# Side-chain substitutions in an antibody Fv against a cytosine deaminase-like protein

The target is a single-stranded DNA cytosine deaminase-like protein from Afrotheria. Its site combines loops rich in aromatic residues with acidic side chains and neighbouring helices. All structures here are models, and every statement about binding is a prediction drawn from them, not a measurement.

Target: MTMVAKDTWDFLFQYENLQFADGRNMTYLCYCVEEKNGDTPMLLHIDVLQNEVAGSHVEILFLSFMRRFLASIDQSLQEARESQVTWYISWSPCADCANTVATFLRERNNVHLRLFASRLYYRDVPEYQQGLRALKEAGAQVEIMSSLEFSDCWDHFVDHQGECFEPWEEMDENVEIFSQKLQDILETR

Starting Fv: VH: QVQLVQSGSELKKPGASVKVSCKASGYTFTIVPIHWVRQAPGQGLEWMGWINTRTGEPTYADDFKGRFVFSLDTSVSTAYLQISSLKAEDTAVYYCARVKRSINELGYWGQGTLVTVSS VL: DIVMTQSPLSLPVTPGEPASISCKSSQSLYDSQYGISLLAWYLQKPGQSPQLLIYWASKRLSGVPDRFSGSGSGTDFTLKISRVEAEDVGVYYCKQTYDGQAFGQGTKLEIK

Folding the sequences together gives this model.
Amino acid sequence: MTMVAKDTWDFLFQYENLQFADGRNMTYLCYCVEEKNGDTPMLLHIDVLQNEVAGSHVEILFLSFMRRFLASIDQSLQEARESQVTWYISWSPCADCANTVATFLRERNNVHLRLFASRLYYRDVPEYQQGLRALKEAGAQVEIMSSLEFSDCWDHFVDHQGECFEPWEEMDENVEIFSQKLQDILETR
Amino acid sequence: QVQLVQSGSELKKPGASVKVSCKASGYTFTIVPIHWVRQAPGQGLEWMGWINTRTGEPTYADDFKGRFVFSLDTSVSTAYLQISSLKAEDTAVYYCARVKRSINELGYWGQGTLVTVSS
Amino acid sequence: DIVMTQSPLSLPVTPGEPASISCKSSQSLYDSQYGISLLAWYLQKPGQSPQLLIYWASKRLSGVPDRFSGSGSGTDFTLKISRVEAEDVGVYYCKQTYDGQAFGQGTKLEIK
Repeated sequence: MTMVAKDTWDFLFQYENLQFADGRNMTYLCYCVEEKNGDTPMLLHIDVLQNEVAGSHVEILFLSFMRRFLASIDQSLQEARESQVTWYISWSPCADCANTVATFLRERNNVHLRLFASRLYYRDVPEYQQGLRALKEAGAQVEIMSSLEFSDCWDHFVDHQGECFEPWEEMDENVEIFSQKLQDILETR
Repeated sequence: QVQLVQSGSELKKPGASVKVSCKASGYTFTIVPIHWVRQAPGQGLEWMGWINTRTGEPTYADDFKGRFVFSLDTSVSTAYLQISSLKAEDTAVYYCARVKRSINELGYWGQGTLVTVSS
Repeated sequence: DIVMTQSPLSLPVTPGEPASISCKSSQSLYDSQYGISLLAWYLQKPGQSPQLLIYWASKRLSGVPDRFSGSGSGTDFTLKISRVEAEDVGVYYCKQTYDGQAFGQGTKLEIK
């Protein structure tokens, strides 16, 4: 399986978890799909997606891929196969994308999503908050990227040429701030 | 700890040039822009512009396009403000500053450099 | 260009009494994506460099006493000091970062 890599500067700029992330007008999604039904998860697919100007959001691009991927599995394997999907997304989903992904998950018992967001998109807007709750209610794990997730993303999705991941200023402080905000959102009815 | 240390005061005659330095320490110089702010005697703060420390590309406020030049020496983590064809009204304290990145506001300031232009 | 207008320009205060400083911008500083107004308050004490007090109109920087409070949204902003102390003497500036950057003229706070 061929890894798709971003250069180090693009990753550090796009995934920096600033409370005011000026200039980050695009969304990036680093994801992997693993087979869940084993003692050791098997990596089946890995990719990096980004929003296109005047095009589909990364969430929708992923669902298009995932629908084709599941159709391939159904033809060659039994439908009891379980897929574990991990998302490292630079911005949490907009309201429409969140609801579309939630619908996709409700329709497929065999797909499990763990979503780690670097930053919360429109975090004080009720419609966007409701989208995140819809994802949780559909069975997704919705969390904020911590140093562990940023380091994992660096190791597996970035062309780092052997360089170690170095945290940016206030990374852990911002993780805590976003995590508390997300918890507040998900616990509100 | 983030520090910005500026060069000492300057006494110049009209028509001369001056180059003020701002040496940064305690962080990676090329990831955070350096801003310049002027304060004439008894006057308020004026934002002069900033320089991108990764690319060296300056941005000047309208009133500072011309005789004011921002530059860098990244090998010594230093930003420079050069003022050419000095005028008496250029007499001021010149500050360098950088933002706290998470909030994008000027949280770290140099001590200021007084430039005096007199005949 | 966004123009920042402060009032009053001079503010004599008796110690222990409140103070209030107004700042108005020529256009809205509200950013709907973040739900914040891009307005900050700085204090320059005599002989010192400016220091940040308040960001996003109302958030106190760590270490700033709670007698300082900021309020307002859009175009009209206020900095309040609930009980002025001798160490609060200096010049207060508002600054916008919505489009470029611009300071207000400053408000000089003095003890009567």

Numbering is sequential along each chain. Binder residues are marked VH or VL, and unmarked residues belong to the target. Initially, VH CDR-H3 meets Glu16, Phe20, Glu169 and Glu170, while VL CDR-L1 lies against Phe20, Trp91, Tyr121 and Tyr122. Each mutant is made from and compared with the incumbent, the best design so far.

## The Gln19–Phe20 loop and nearby glutamates

The first mutant is VL Ser32Phe/Trp56Met. The serine grazes Tyr122, and the tryptophan rests on Gln19. Predicted affinity decreases sharply, and no reliable complex emerges. Losing the flat indole or crowding the loop with phenylalanine could be responsible.

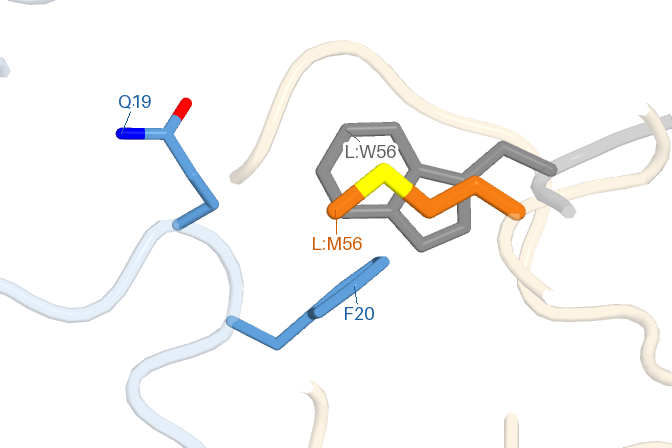
VL Trp56Met beside Gln19 and Phe20, with the old side chain gray, the new one orange and target residues blue. The close-ups each come from a single predicted structure, whose polar contacts are dashed; some don't hold up in repeat predictions, and the text doesn't count them.

VH Asn104Tyr/VL Ile36Ala changes two neighbours of Phe20: the asparagine lies against it, and the isoleucine brushes it. The calculation strongly disfavors the pair, yielding no dependable placement. Enlarging one side chain while shrinking the other may spoil the fit around the ring.

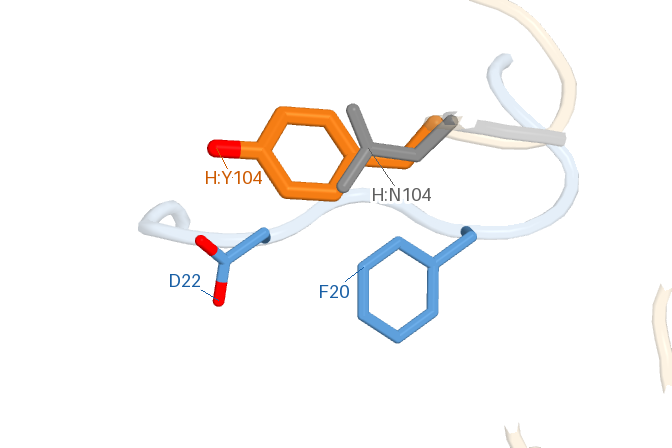
VH Asn104Tyr with Phe20 and Asp22.

In VH Lys100Asn/Ser102Phe, the original lysine forms a salt bridge with Glu170. The serine hydrogen-bonds to that glutamate and pairs backbones with Phe20. These substitutions are predicted to diminish binding greatly, leaving the binding mode uncertain. Removing a charge and putting a bulky ring in a polar spot are both plausible causes.

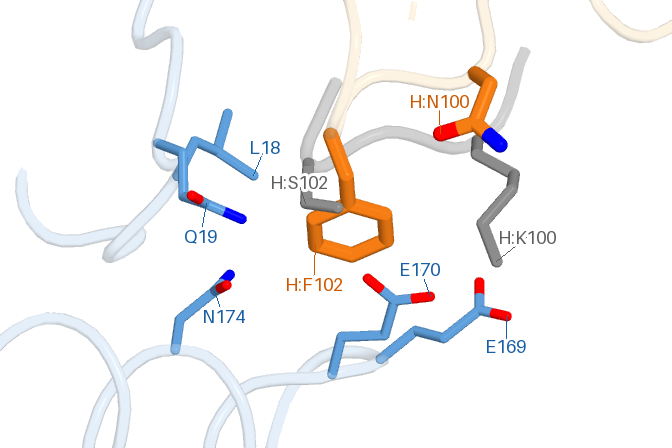
VH Lys100Asn/Ser102Phe with Gln19, Glu169, Glu170 and Asn174.

VH Ser102Asn replaces the same serine, the partner of Phe20 and Glu170, on its own. Predicted affinity increases markedly, and this mutant becomes the incumbent. The asparagine retains the serine's bonds, adds hydrogen bonds to Asn174 and the Gln19 backbone, and packs against Gln19 and Glu170. Its longer amide probably bridges the target's loop and helix better than a hydroxyl. Elsewhere, VH Arg54 pairs with Asp10, VH Asn104 meets Asp22 and VL Ile36 settles against Phe20, while the salt bridges from VH Arg98 to Glu169 and VH Lys100 to Glu170 disappear.

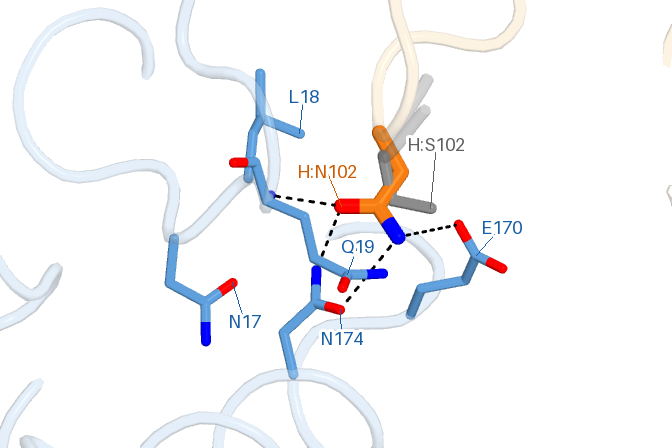
VH Ser102Asn with Leu18, Gln19, Glu170 and Asn174.

## The aromatic patch facing CDR-L1

VL Asp31Phe replaces an aspartate at the fringe of Phe20. The mutant is heavily disfavored by the calculation. The new ring does pack against Phe20, so the contacts do not explain the result; the aspartate may help shape its own loop.

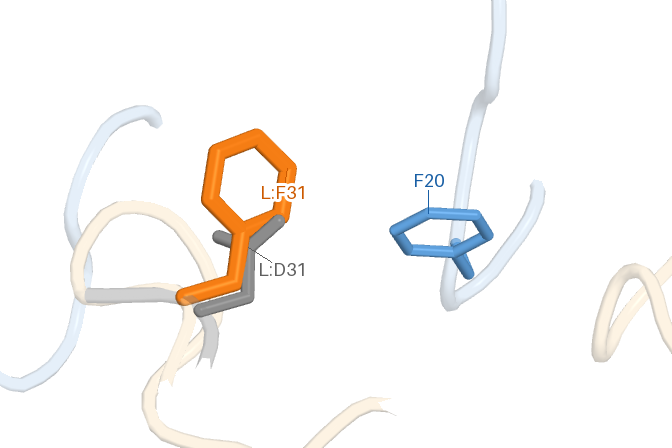
VL Asp31Phe beside Phe20.

VL Gln33Trp/Tyr34His alters adjacent residues. The glutamine lies on Tyr121 and Tyr122, while the tyrosine contacts Gln19, Phe20 and Trp91 and hydrogen-bonds to the Ala21 backbone. Predicted affinity decreases. The tryptophan reaches further, to Asn25 and Trp91, and the histidine keeps most of the tyrosine's contacts but loses Gln19. VH also loses its contacts with Asp10 and Asp22, suggesting that local gains come at the expense of the wider fit.

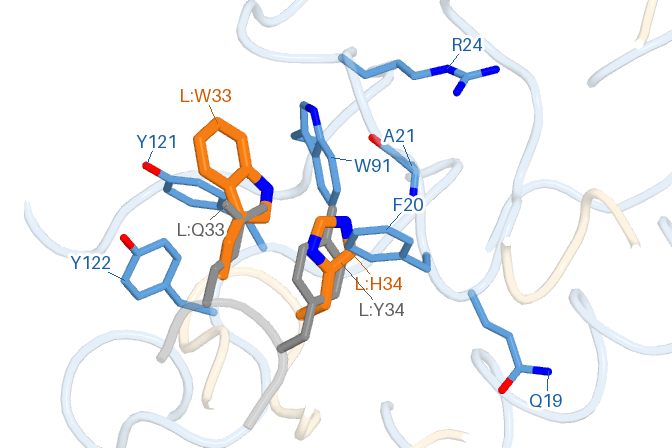
VL Gln33Trp/Tyr34His with Gln19, Phe20, Trp91, Tyr121 and Tyr122.

VH Thr30Ile/VL Tyr34Val exchanges that tyrosine along with a threonine that skims Trp9. The combination is predicted to diminish binding severely, and the models give no trustworthy arrangement. Valine is probably too short to span Phe20 and Trp91, although the VH substitution may contribute.

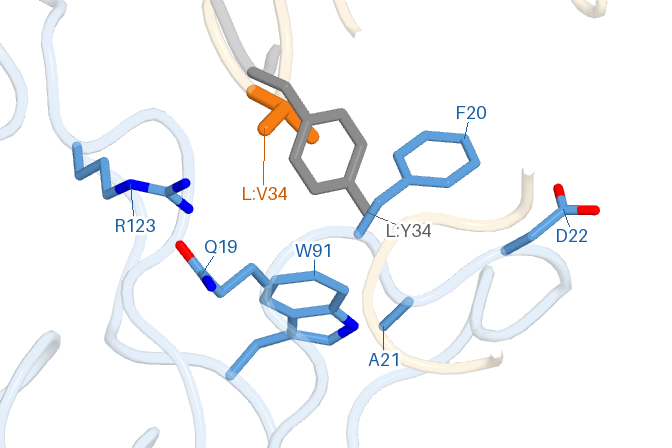
VL Tyr34Val with Phe20, Ala21 and Trp91.

## Contacts at VH 102 and VL 33–34

VH Asn102Ser/VL Gln33Asn shortens both the bridge from Gln19 to Asn174 and the side chain lying on Tyr121 and Tyr122. Predicted affinity falls steeply, with no convincing complex. The reversion presumably surrenders the earlier gain, but the VL substitution's share is unknown.

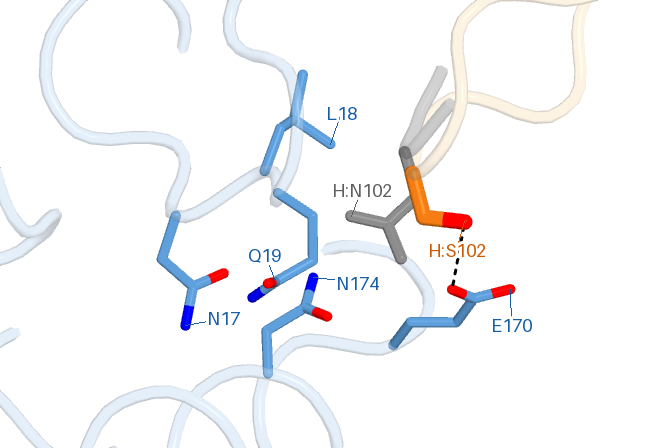
VH Asn102Ser with Gln19, Glu170 and Asn174.

VL Tyr34Ser removes only the ring that contacts Gln19, Phe20 and Trp91 and the hydroxyl it carries. The calculation strongly disfavors it. Serine makes merely glancing contact with Phe20, Arg123 and Asp124, and VH Asn102 loses its backbone bond to Phe20. Although VL Gln33 gains contacts with Trp91 and the Tyr122 backbone, these apparently cannot replace the ring.

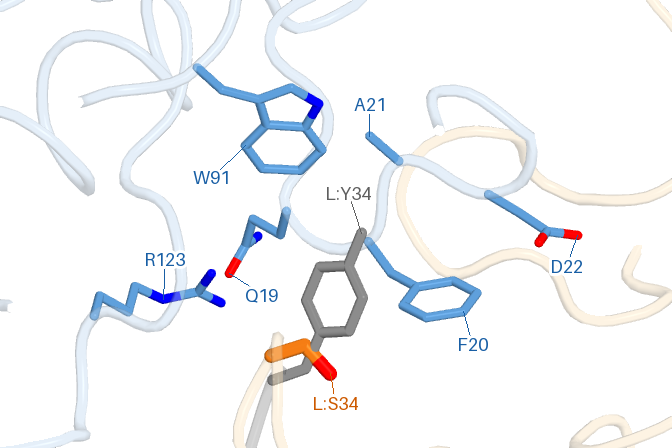
VL Tyr34Ser with Phe20, Trp91 and Arg123.

VH Asn102Arg puts a long, positive side chain in place of the amide between Gln19, Glu170 and Asn174. Predicted affinity drops substantially, and the Fv cannot be placed with confidence. Despite the nearby negative charge, the space seems to suit a compact polar group.

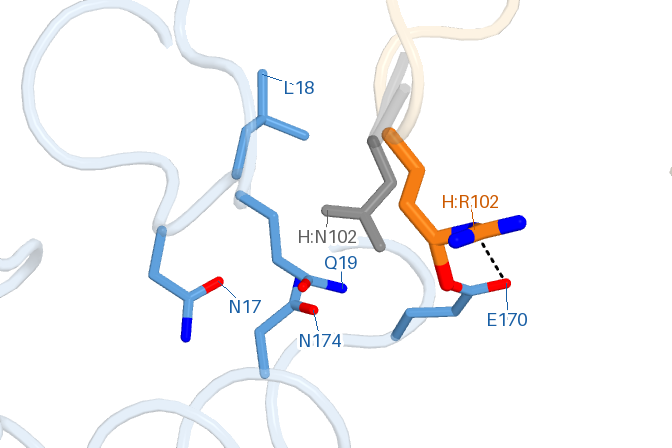
VH Asn102Arg with Gln19, Glu170 and Asn174.

## The Trp9 helix and the Tyr122 loop

VH Ile31Arg/VL Ser32Leu changes opposite edges of the site, where the isoleucine has slight contact with Trp9 and the serine with Tyr122 and Val125. The pair is predicted to boost binding and becomes the incumbent. The arginine lies against Trp9 and forms a salt bridge with Glu16, while the leucine packs on Tyr122 and Val125. VH Arg101 also pairs with Glu170 as VH Asn102 loses its hydrogen bond there. Charge pairing and nonpolar packing could each help, and neither substitution can take sole credit.

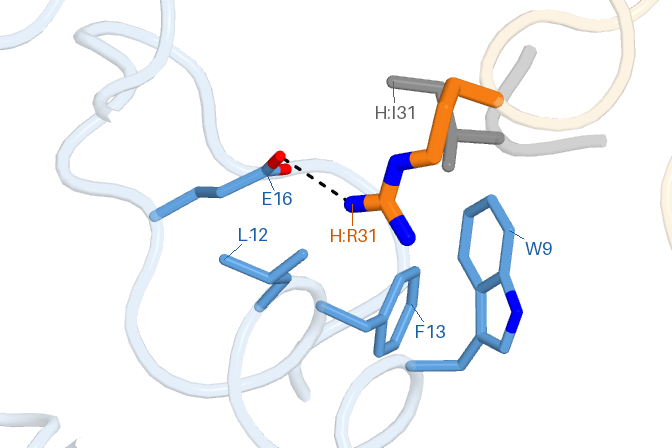
VH Ile31Arg with Trp9, Leu12 and Glu16.

VH Arg54His/VL Tyr34Phe replaces an arginine that touches Trp9 and pairs with Asp10, and removes the hydroxyl from the tyrosine bonded to Ala21. Predicted affinity is essentially unchanged, so the incumbent stays. The histidine keeps Trp9 but not the salt bridge, and VH Arg31 gains Leu12. The phenylalanine packs against Phe20, Ala21 and Trp91 without the hydrogen bond, suggesting that the ring matters more than the hydroxyl.

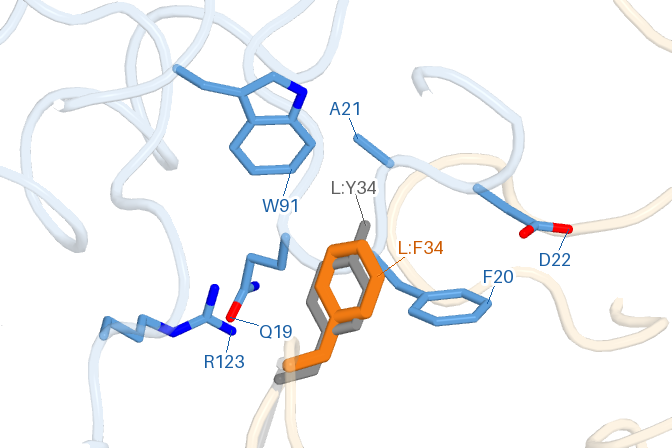
VL Tyr34Phe with Phe20, Ala21 and Trp91.

## Polar and aromatic contacts across the site

VH Asn102Ser/VL Leu32Ser reverts the amide linking Gln19 to Asn174 and the leucine on Tyr122 and Val125. The calculation disfavors this mutant. VH Ser102 still hydrogen-bonds to Gln19, Phe20 and Asn174 but lacks the asparagine's packing, and VL Ser32 only grazes Tyr122. The original salt bridges of VH Arg98 and VH Lys100 return, while those from VH Arg54 to Asp10 and VH Arg101 to Glu170 vanish. Reduced packing at either position may underlie the decline.

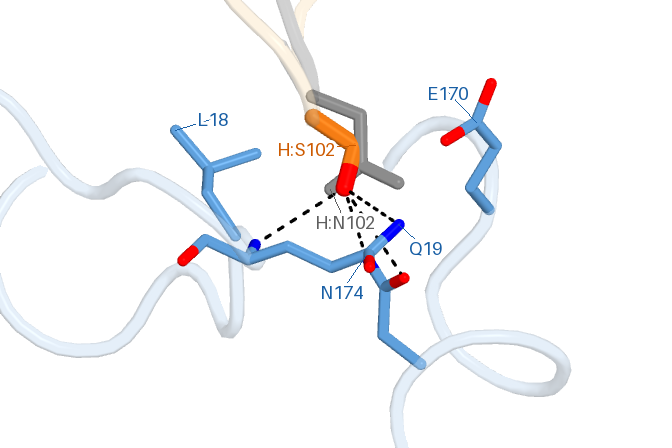
VH Asn102Ser with Leu18, Gln19, Glu170 and Asn174.

VH Arg54His/VL Gln33Leu again replaces the partner of Trp9 and Asp10, now with the glutamine on Tyr121 and Tyr122. The calculation shows no clear preference, and the incumbent is retained. The leucine keeps both tyrosines and adds Trp91; the histidine holds only Trp9, and VH Arg31 again reaches Leu12. The Asp10 salt bridge appears dispensable, unless the added packing offsets its loss.

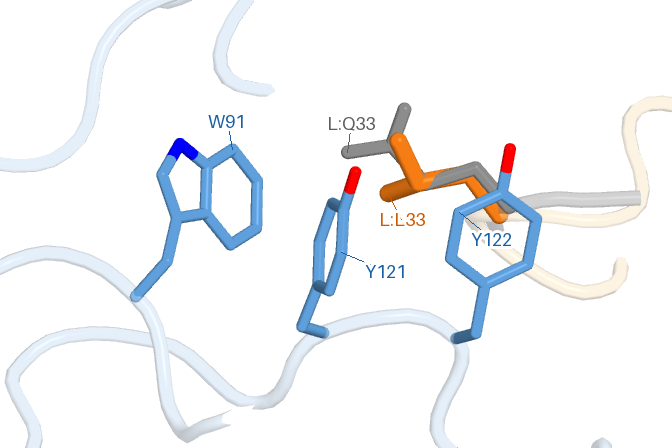
VL Gln33Leu with Trp91, Tyr121 and Tyr122.

VL Tyr34Asn/Leu38His makes two neighbours of Phe20 more polar, including the tyrosine that also reaches Gln19, Ala21 and Trp91. Predicted affinity decreases greatly. Both new residues touch Phe20, and the asparagine's backbone bonds to Arg123, but its other contacts are gone, as are the VH salt bridges to Asp10 and Glu170. The aromatic patch probably needs more nonpolar cover than this pair supplies.

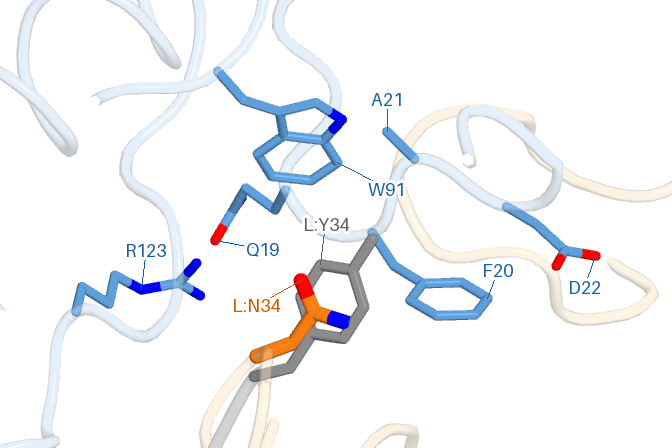
VL Tyr34Asn with Phe20, Ala21, Trp91 and Arg123.

## The assembled interface

The best design carries VH Ile31Arg/Ser102Asn and VL Ser32Leu. Its interface is modelled with confidence, and its predicted affinity is far above that of the starting Fv.

Final Fv: VH: QVQLVQSGSELKKPGASVKVSCKASGYTFTRVPIHWVRQAPGQGLEWMGWINTRTGEPTYADDFKGRFVFSLDTSVSTAYLQISSLKAEDTAVYYCARVKRNINELGYWGQGTLVTVSS VL: DIVMTQSPLSLPVTPGEPASISCKSSQSLYDLQYGISLLAWYLQKPGQSPQLLIYWASKRLSGVPDRFSGSGSGTDFTLKISRVEAEDVGVYYCKQTYDGQAFGQGTKLEIK

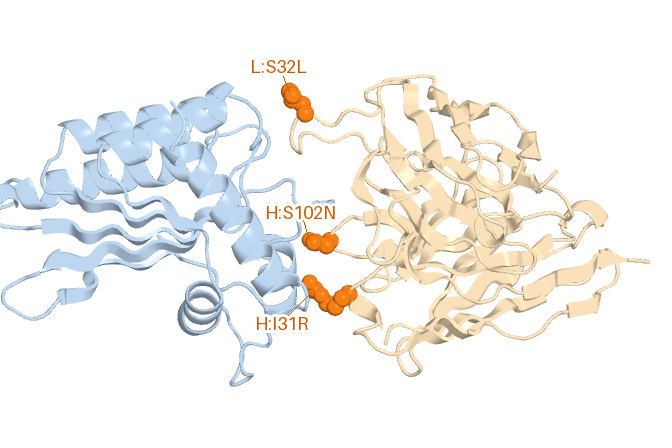
The final complex, with the target pale blue, the binder pale orange and side chains that differ from the start as orange spheres.

The predictions favor a compact amide at VH 102, between the Gln19–Phe20 loop and the Glu170–Asn174 helix, and a six-membered aromatic ring at VL 34, against Phe20 and Trp91. At the edges, they favor arginine at VH 31, facing Trp9 and Glu16, together with leucine at VL 32, facing Tyr122 and Val125. VH Arg101 pairs with Glu16 and Glu170 in the model, though it is never varied. Histidine at VH 54 appears tolerated alongside leucine at VL 33 or phenylalanine at VL 34.

The calculations argue against bulky residues at VH 102, small ones at VL 34 and phenylalanine at VL 31. VH Asn104 and VL Ile36, Leu38 and Trp56, which line Gln19 and Phe20, seem safest left in place, although each is changed only within a disfavored pair.